Predicted effects of sequence changes in a minibinder for a GFA family protein

The target is a GFA family protein from Salinisphaera, and the sequence shown may be only one domain of it. The binder is a 70-residue minibinder built from helices, loops and a short strand.

Target sequence: MIEGGCLCGAVRYAITGPLADIQVCHCHSCQKAQGGPFATNIPVDRSYFEWLGGQAHIRSHESSPGKHRLFCGCCGSPLISRRDDAPQTVRVRAGTLDRAPAVRIAVHAFTAEAVPWWPSGAKAPRFAGPRPKIQR
Starting binder sequence: QVLNLSRKNLKRLKKLIDSEDLPPDARESLRSMYEMGLEKGGITVEVHPSYHEANRRVAEVLRRAKYGNQ

A model of the two together, with the target as the first chain:
């Protein structure tokens, strides 16, 4: 059993089956919905997915006909998406799991819309912790 | 593997989605790609090997949409 939830902890979920590999979506809608370069999606059979609490805080946005993006109304964390024409599957945002799963990226979809700035920061300084303070 | 699916390939993809006995999560993924591909006039997708059957079926169906049934 693998648990996850939103940033503030108000919304919690559990997944009782094995996790599939990640499907990355580079489209502009996913960029806006995540506030980042792409969405990281794990497709999960709905029968393995359970809300553990905080359902009253869940908000939903229909981003295109029949596609619903669910997020925490308290902190804004994107959590899952689902489609009306595929009700047996939910797509879980991989970053909302409590622990990083041992899964791979299996798909990059809509790469023609990928942002130009990721992963181009390979030359930028890298720190294991917070950015060091400048002394003197 | 990078696959560029044209509008012609998308027509084949729809037929495969409707006719194949697919795991539900594979069907959801392919429908999502199909619908957005229609809006954008095509799909550029990169597929990688996976141990999970749903991911393998997604890659298989996309290849058949691109290259035909073989």
């Amino acid at each position: 059993m693998i648990e996850g939830g939103c940033l503030c902890g108000a919304v919690r979920y559990a997944i009782t089956g094995p996790l599939a590999d990640i499907q990355v979506c580079h489209c502009h809608s996913c960029q806006k919905a995540q506030g980042g370069p792409f969405a990281t999606n794990i497709p999960v059979d709905r029968s393995y997915f359970e809300w553990l609490g905080g359902q009253a805080h869940i908000r939903s946005h229909e981003s295109s006909p029949g596609k619903h993006r669910l997020f925490c109304g308290c902190c804004g964390s994107p959590l899952i998406s689902r489609r009306d024409d595929a009700p047996q599957t939910v797509r879980v945002r991989a970053g909302t799991l409590d622990r990083a799963p041992a899964v791979r990226i299996a798909v990059h979809a809509f790469t023609a819309e990928a942002v130009p700035w990721w992963p181009s920061g390979a030359k930028a300084p890298r720190f294991a912790g917070p950015r060091p303070k400048i002394q003197r | 593997q990078v696959l560029n699916l044209s509008r012609k390939n998308l027509k084949r993809l729809k037929k495969l989605i409707d006719s194949e006995d697919l795991p539900p999560d594979a069907r959801e993924s392919l429908r999502s790609m199909y619908e957005m591909g229609l809006e954008k006039g095509g799909i550029t997708v990169e597929v990688h090997p996976s141990y999970h059957e749903a991911n393998r079926r997604v890659a298989e169906v996309l290849r058949r949409a691109k290259y035909g049934n073989q």

All structures and outcomes here are computed and none has been tested in the laboratory, so whether any of these designs binds is unknown. The target face of interest is mixed. Its strands offer polar Q23, acidic D45, basic K67, R83 and R91, and nonpolar V107 and A109. Loops around them add P18, L19, A20 and F110, and E113 sits on a nearby helix. The starting binder had no reliable predicted placement on the target, so its contacts could not be read. It served as the first baseline, and each round was compared with the best design so far.

Round 1 combined R31V in the binder's second helix with G42M and H52Q in loops. Against the target, this form was predicted to perform worse than the baseline, which stayed in place. Neither version had a trustworthy placement, so contacts cannot explain the result. One possible factor is that valine lacks arginine's positive charge, which could have served an acidic target residue.

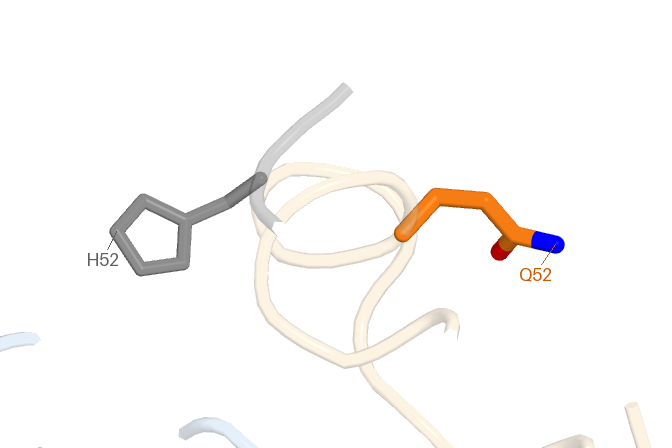
Close-up of H52Q, with the old binder laid onto the new pose; the old side chain is gray and the new one orange, and no target residue (these would be blue) is close enough to be drawn. These views use one predicted model apiece and draw its polar contacts as dashes; the description keeps to bonds found in a majority of the models.

Round 2 combined P24Y at the second helix, E46T in the second strand and S50M in a loop. For binding to the target, the set was predicted to be detrimental, and the baseline was kept. The changes swapped a rigid proline for an aromatic ring, removed a negative charge and put a long nonpolar side chain in place of a small polar one. With no dependable interface before or after, the loss cannot be assigned to any of them.

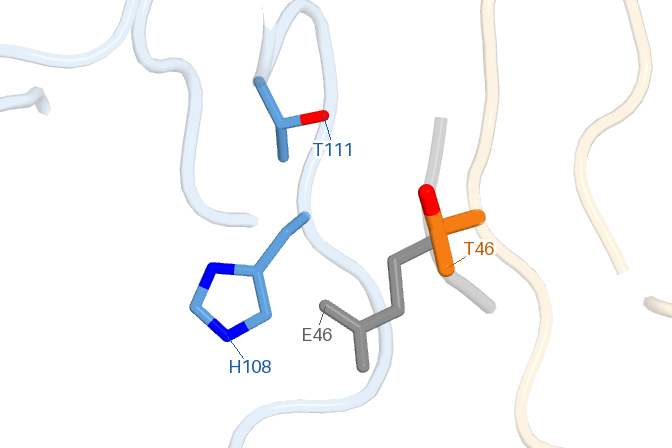
Close-up of E46T, with target residues H108 and T111.

Round 3 paired S32Y with K40N, both in the second helix. Scored S32Y with K40N. Predicted verdict: loss. The baseline did not move. Tyrosine is far bulkier than serine, and asparagine is shorter than lysine and uncharged. Either could matter on a face with acidic and basic patches, but the placement was too uncertain to show which did.

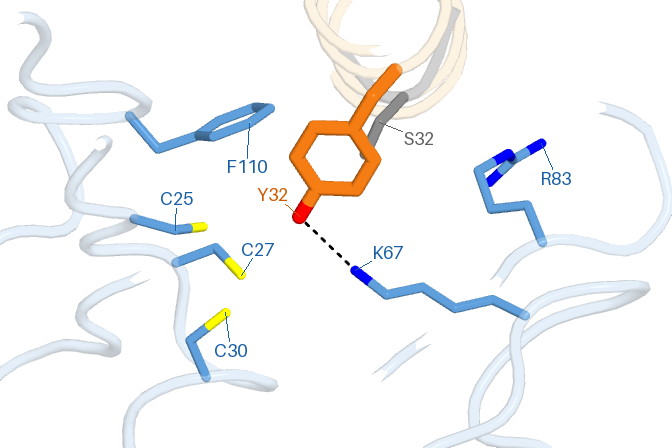
Close-up of S32Y, with target residues C25, C27, C30, K67, R83 and F110.

Round 4 brought back E46T in the strand, now with S50L and H52Q in the loop that follows. Predicted affinity for the target after these changes: reduced. The baseline was retained. Leucine made position 50 nonpolar, much as methionine had in round 2, and glutamine kept position 52 polar. No contact could be read with confidence on either side of the comparison, so the cause stays open.

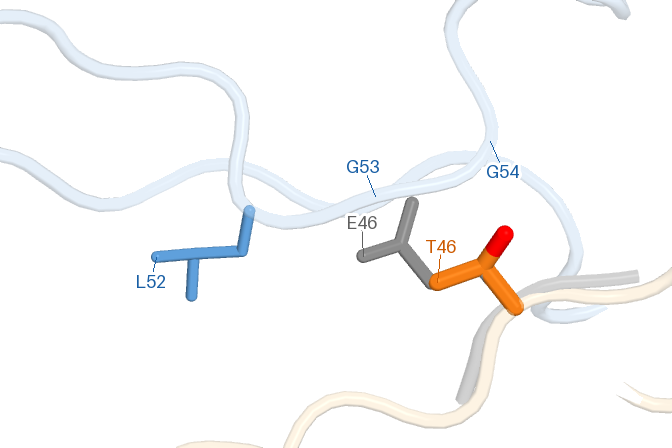
Close-up of E46T, with the old binder laid onto the new pose and target residues L52, G53 and G54.

Round 5 changed three second-helix residues: E28Q, E35Q and M36L. Against the target, the triple form was predicted to perform worse than the baseline, so none of it was carried forward. Two acids became neutral amides of similar size, while methionine became the more compact leucine. The binder was still not placed reliably, and the contacts offer no explanation.

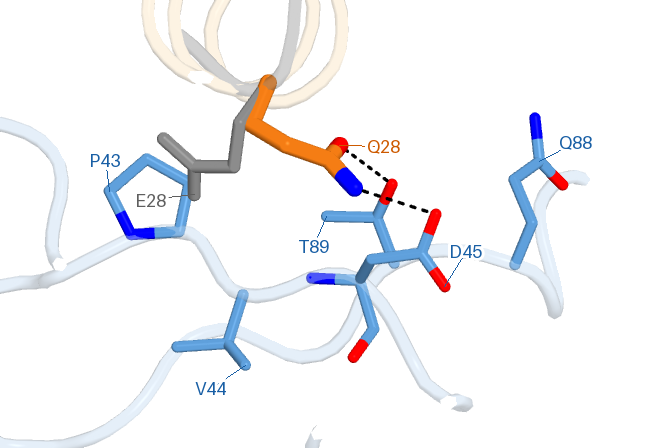
Close-up of E28Q, with the old binder laid onto the new pose and target residues P43, V44, D45, Q88 and T89.

Round 6 joined S29Y in the second helix to E46T in the strand and H48D in the loop just after it. For binding to the target, this trio was predicted to be detrimental, and the baseline stood. It added a large aromatic ring, removed one acid and introduced another. Because no interface was resolved, the effects of the three cannot be separated.

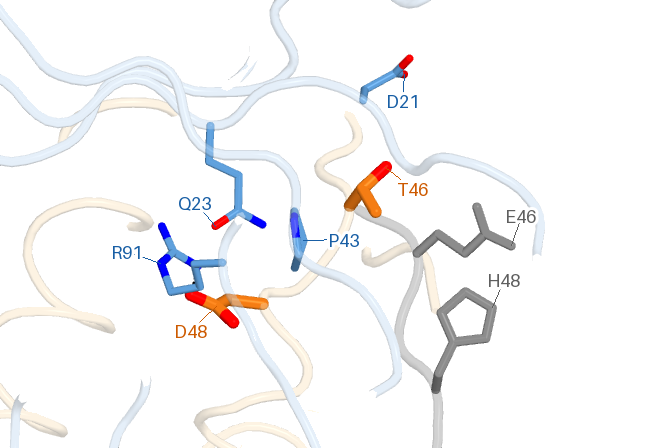
Close-up of H48D and E46T, with the old binder laid onto the new pose and target residues D21, Q23, P43 and R91.

Round 7 put R31P and M36F in the second helix and E46F in the strand. Scored R31P, M36F and E46F together. Predicted verdict: loss. The baseline remained. Proline inside a helix usually disturbs it, which may have contributed here. That is an inference from general chemistry, since the contacts were again unresolved.

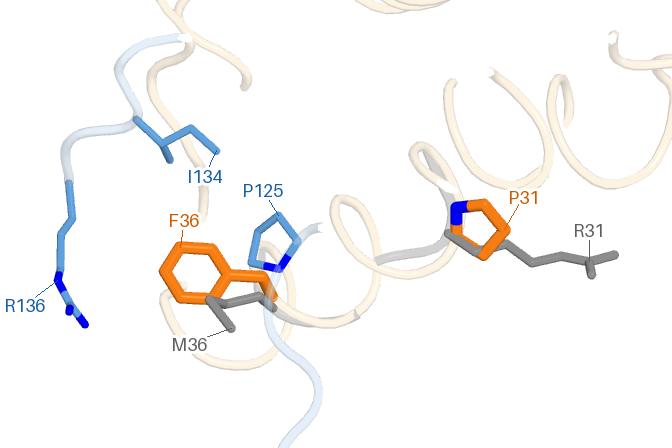
Close-up of M36F and R31P, with the old binder laid onto the new pose and target residues P125, I134 and R136.

Round 8 combined S32N in the second helix, E46D in the strand and S50L in the loop. Predicted affinity for the target after these changes: reduced. The baseline was unchanged. Here position 46 kept its negative charge on a shorter side chain, and position 32 stayed polar but grew larger. Keeping those properties did not rescue the set, and the uncertain placement hides the reason.

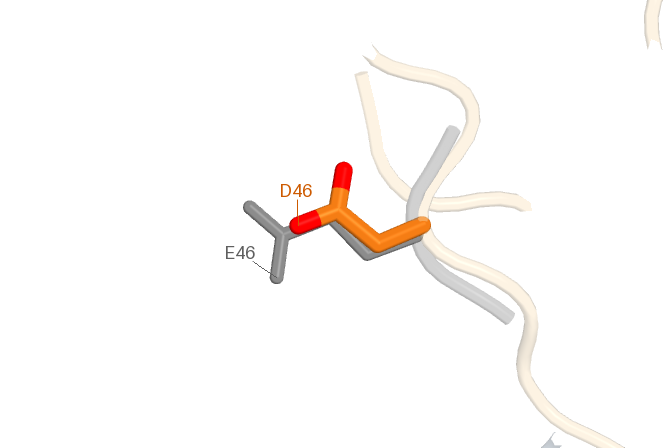
Close-up of E46D, with the old binder laid onto the new pose and no target residue close enough to be drawn.

Round 9 changed R31Y, M33V and M36I, all in the second helix. Against the target, this form was predicted to perform worse than the baseline, which was kept. As with valine and proline before it, tyrosine at position 31 gave up arginine's positive charge, a plausible but unproven factor. The two methionines became stiffer, branched nonpolar residues, with no resolved contacts to judge them by.

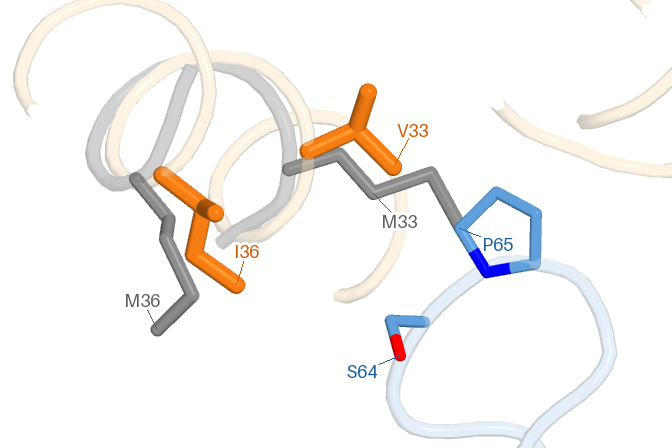
Close-up of M36I and M33V, with the old binder laid onto the new pose and target residues S64 and P65.

Round 10 combined E35A in the second helix, Y51E in a loop and N55M in the third helix. For binding to the target, the combination was predicted to be detrimental, and the baseline held. Position 51 lost an aromatic ring and gained a charge, while position 55 lost a polar amide. Either might be costly, but no reliable contact showed it.

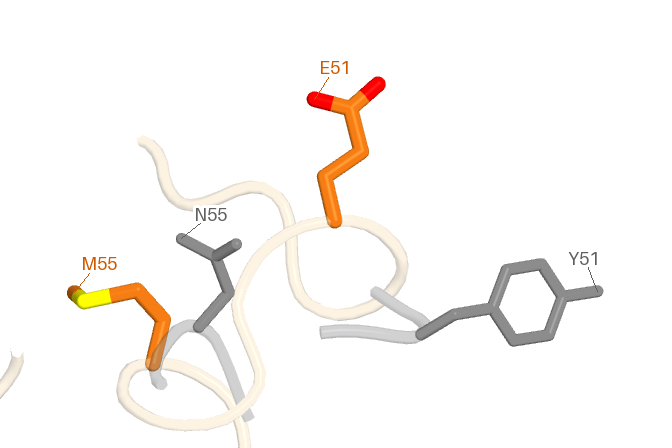
Close-up of N55M and Y51E, with the old binder laid onto the new pose and no target residue close enough to be drawn.

Round 11 changed E28D, E35V and K40R, all in the second helix. Scored E28D, E35V and K40R together. Predicted verdict: gain. All three became part of the new baseline, and the binder now had a confident predicted placement. Binder R40 formed a salt bridge with target E113 and lay against F110, while V35 rested on R83. D28 touched P43 but sat near D45, a pairing of like charges that is probably unfavorable. The new salt bridge may have helped, though the three changes were not tested apart.

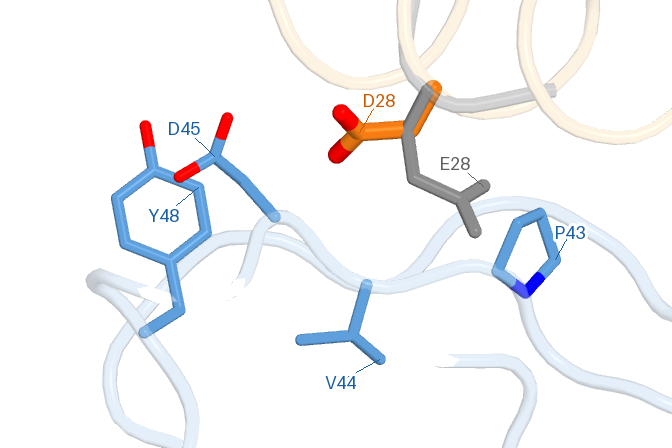
Close-up of E28D, with the old binder laid onto the new pose and target residues P43, V44, D45 and Y48.

Round 12 paired S32A in the second helix with H48D in the loop after the strand. Predicted affinity for the target after these changes: greatly reduced. The baseline stayed as it was. S32 had hydrogen-bonded to target Q23 and R91 and touched P43, while H48 had met A106 through a backbone hydrogen bond and side-chain contact. The variant lost its confident placement. Alanine has no hydroxyl to replace serine's hydrogen bonds, a likely part of the loss.

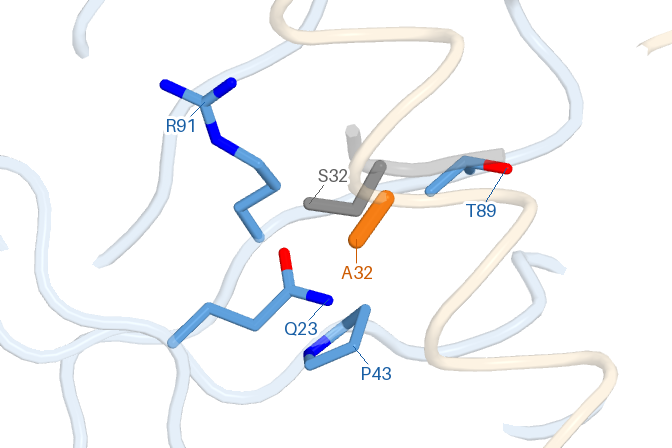
Close-up of S32A, with target residues Q23, P43, T89 and R91.

Round 13 combined D25K and M33L, both in the second helix. Against the target, this form was predicted to perform far better than the baseline, and it took over that role. D25 had touched only A20, whereas K25 reached P18, L19 and A20, plausibly because lysine is longer. L33 kept its contact with Q23 but lost the one with V107. Elsewhere, binder R27 gained a hydrogen bond to Y48 and R31 lost contact with Q88. The pair was not separated, so neither change earns sole credit.

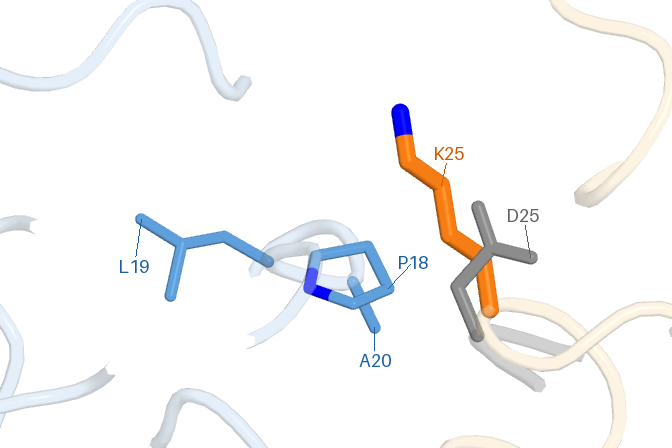
Close-up of D25K, with target residues P18, L19 and A20.

Round 14 changed K25H, E39M and R40Q along the second helix. For binding to the target, the set was predicted to be strongly detrimental, so the baseline was kept. Before the change, E39 paired with target K67 and hydrogen-bonded to S64, R40 paired with E113, and K25 covered P18, L19 and A20. Afterwards no confident interface remained. Losing two salt bridges at once is a reasonable suspect.

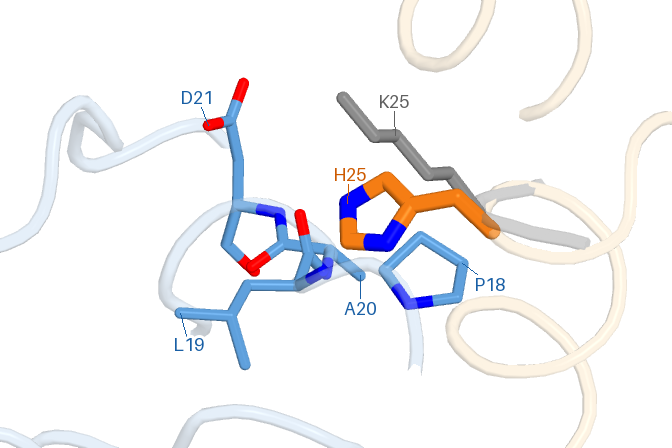
Close-up of K25H, with the variant laid onto the earlier design's pose and target residues P18, L19, A20 and D21.

Round 15 paired L33G with E39D in the second helix. Scored L33G with E39D. Predicted verdict: large loss. The baseline did not change. L33 had rested on target Q23, and E39 had engaged S64 and K67, but the variant had no dependable placement. Glycine removes the nonpolar side chain and tends to loosen a helix, which may have hurt. Aspartate kept the charge on a shorter side chain, and its share of the loss is unknown.

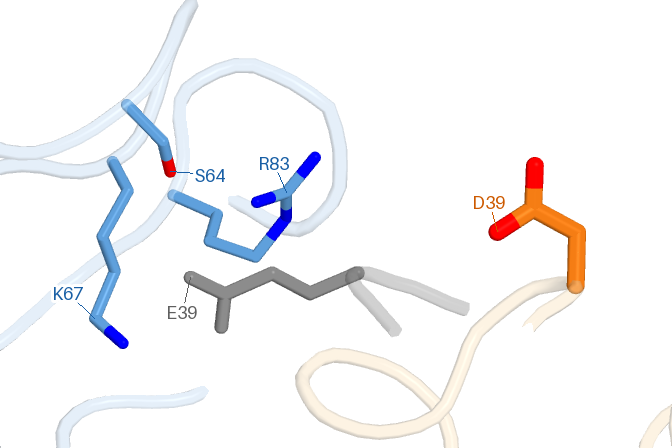
Close-up of E39D, with the variant laid onto the earlier design's pose and target residues S64, K67 and R83.

Round 16 changed the neighboring residues E39F and R40K. Predicted affinity for the target after these changes: greatly reduced. The baseline was retained. Phenylalanine cannot replace glutamate's salt bridge with K67 or its hydrogen bond to S64, which may explain part of the drop. Lysine kept the positive charge of R40, yet the confident contacts with F110 and E113 were gone too.

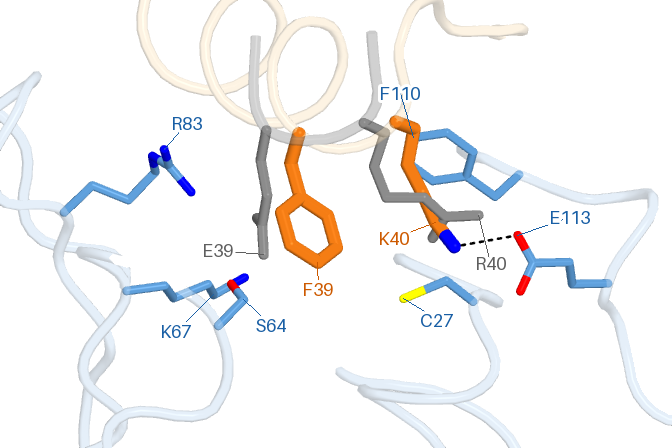
Close-up of E39F and R40K, with target residues C27, S64, K67, R83, F110 and E113.

Round 17 combined E39T in the second helix, V47I in the strand and H48Q in the following loop. Against the target, this form was predicted to perform better than the baseline, and all three changes were carried forward. T39 gave up the contacts with S64 and K67 but hydrogen-bonded to R83. Q48 kept the backbone hydrogen bond with A106 and also touched H108, while I47 stayed at the margin near A106. Binder M36 gained contact with Q23, and L38 with R83. The small polar threonine may suit this spot, but the changes were not isolated.

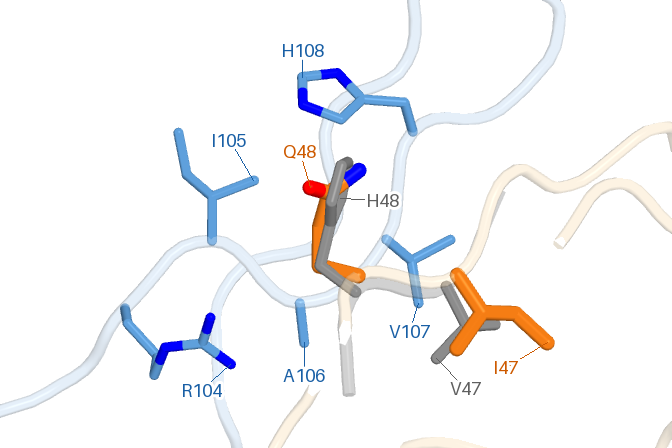
Close-up of H48Q and V47I, with target residues R104, I105, A106, V107 and H108.

The round 17 design was the best overall, predicted to be far better than the start and placed with confidence.

Final binder sequence: QVLNLSRKNLKRLKKLIDSEDLPPKARDSLRSLYVMGLTRGGITVEIQPSYHEANRRVAEVLRRAKYGNQ

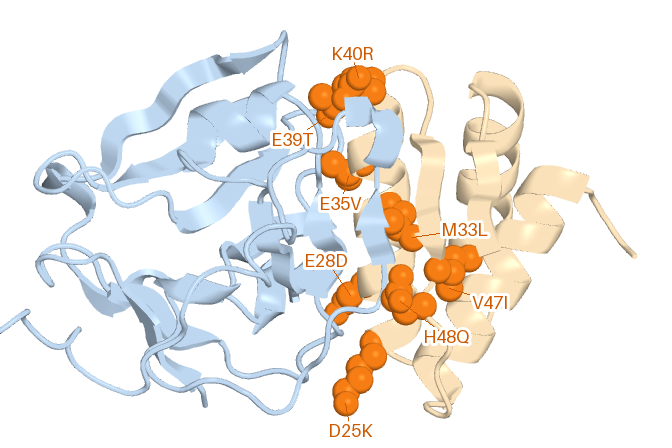
The whole final complex, with the target pale blue, the binder pale orange, and the side chains that differ from the start shown as orange spheres.

The predictions favor a binder whose second helix carries most of the interface, with the strand after it lining up against the target. On that helix, position 25 favors a long side chain such as lysine over P18, L19 and A20. Position 31 favors arginine, which pairs with D45 in the final model; valine, proline and tyrosine there all came in losing sets. Position 32 favors small, polar serine facing Q23 and R91, and position 40 favors arginine for E113 and F110. Nonpolar side chains fit at 33, 35 and 36, near Q23, R83 and A109.

Position 39 is subtler: threonine appeared in a winning set although it gave up a salt bridge, while methionine, aspartate and phenylalanine appeared in losing ones. In the strand, T44 and E46 meet F110 and H108 through their backbones, so pairing there depends on strand shape as well as side chains. Glutamine looks suitable at 48, where aspartate lost twice. The things to avoid are glycine or proline within the helix, bulk at position 32, and the loss of several charged partners at once. Most changes were tried in groups, so these remain leanings rather than rules.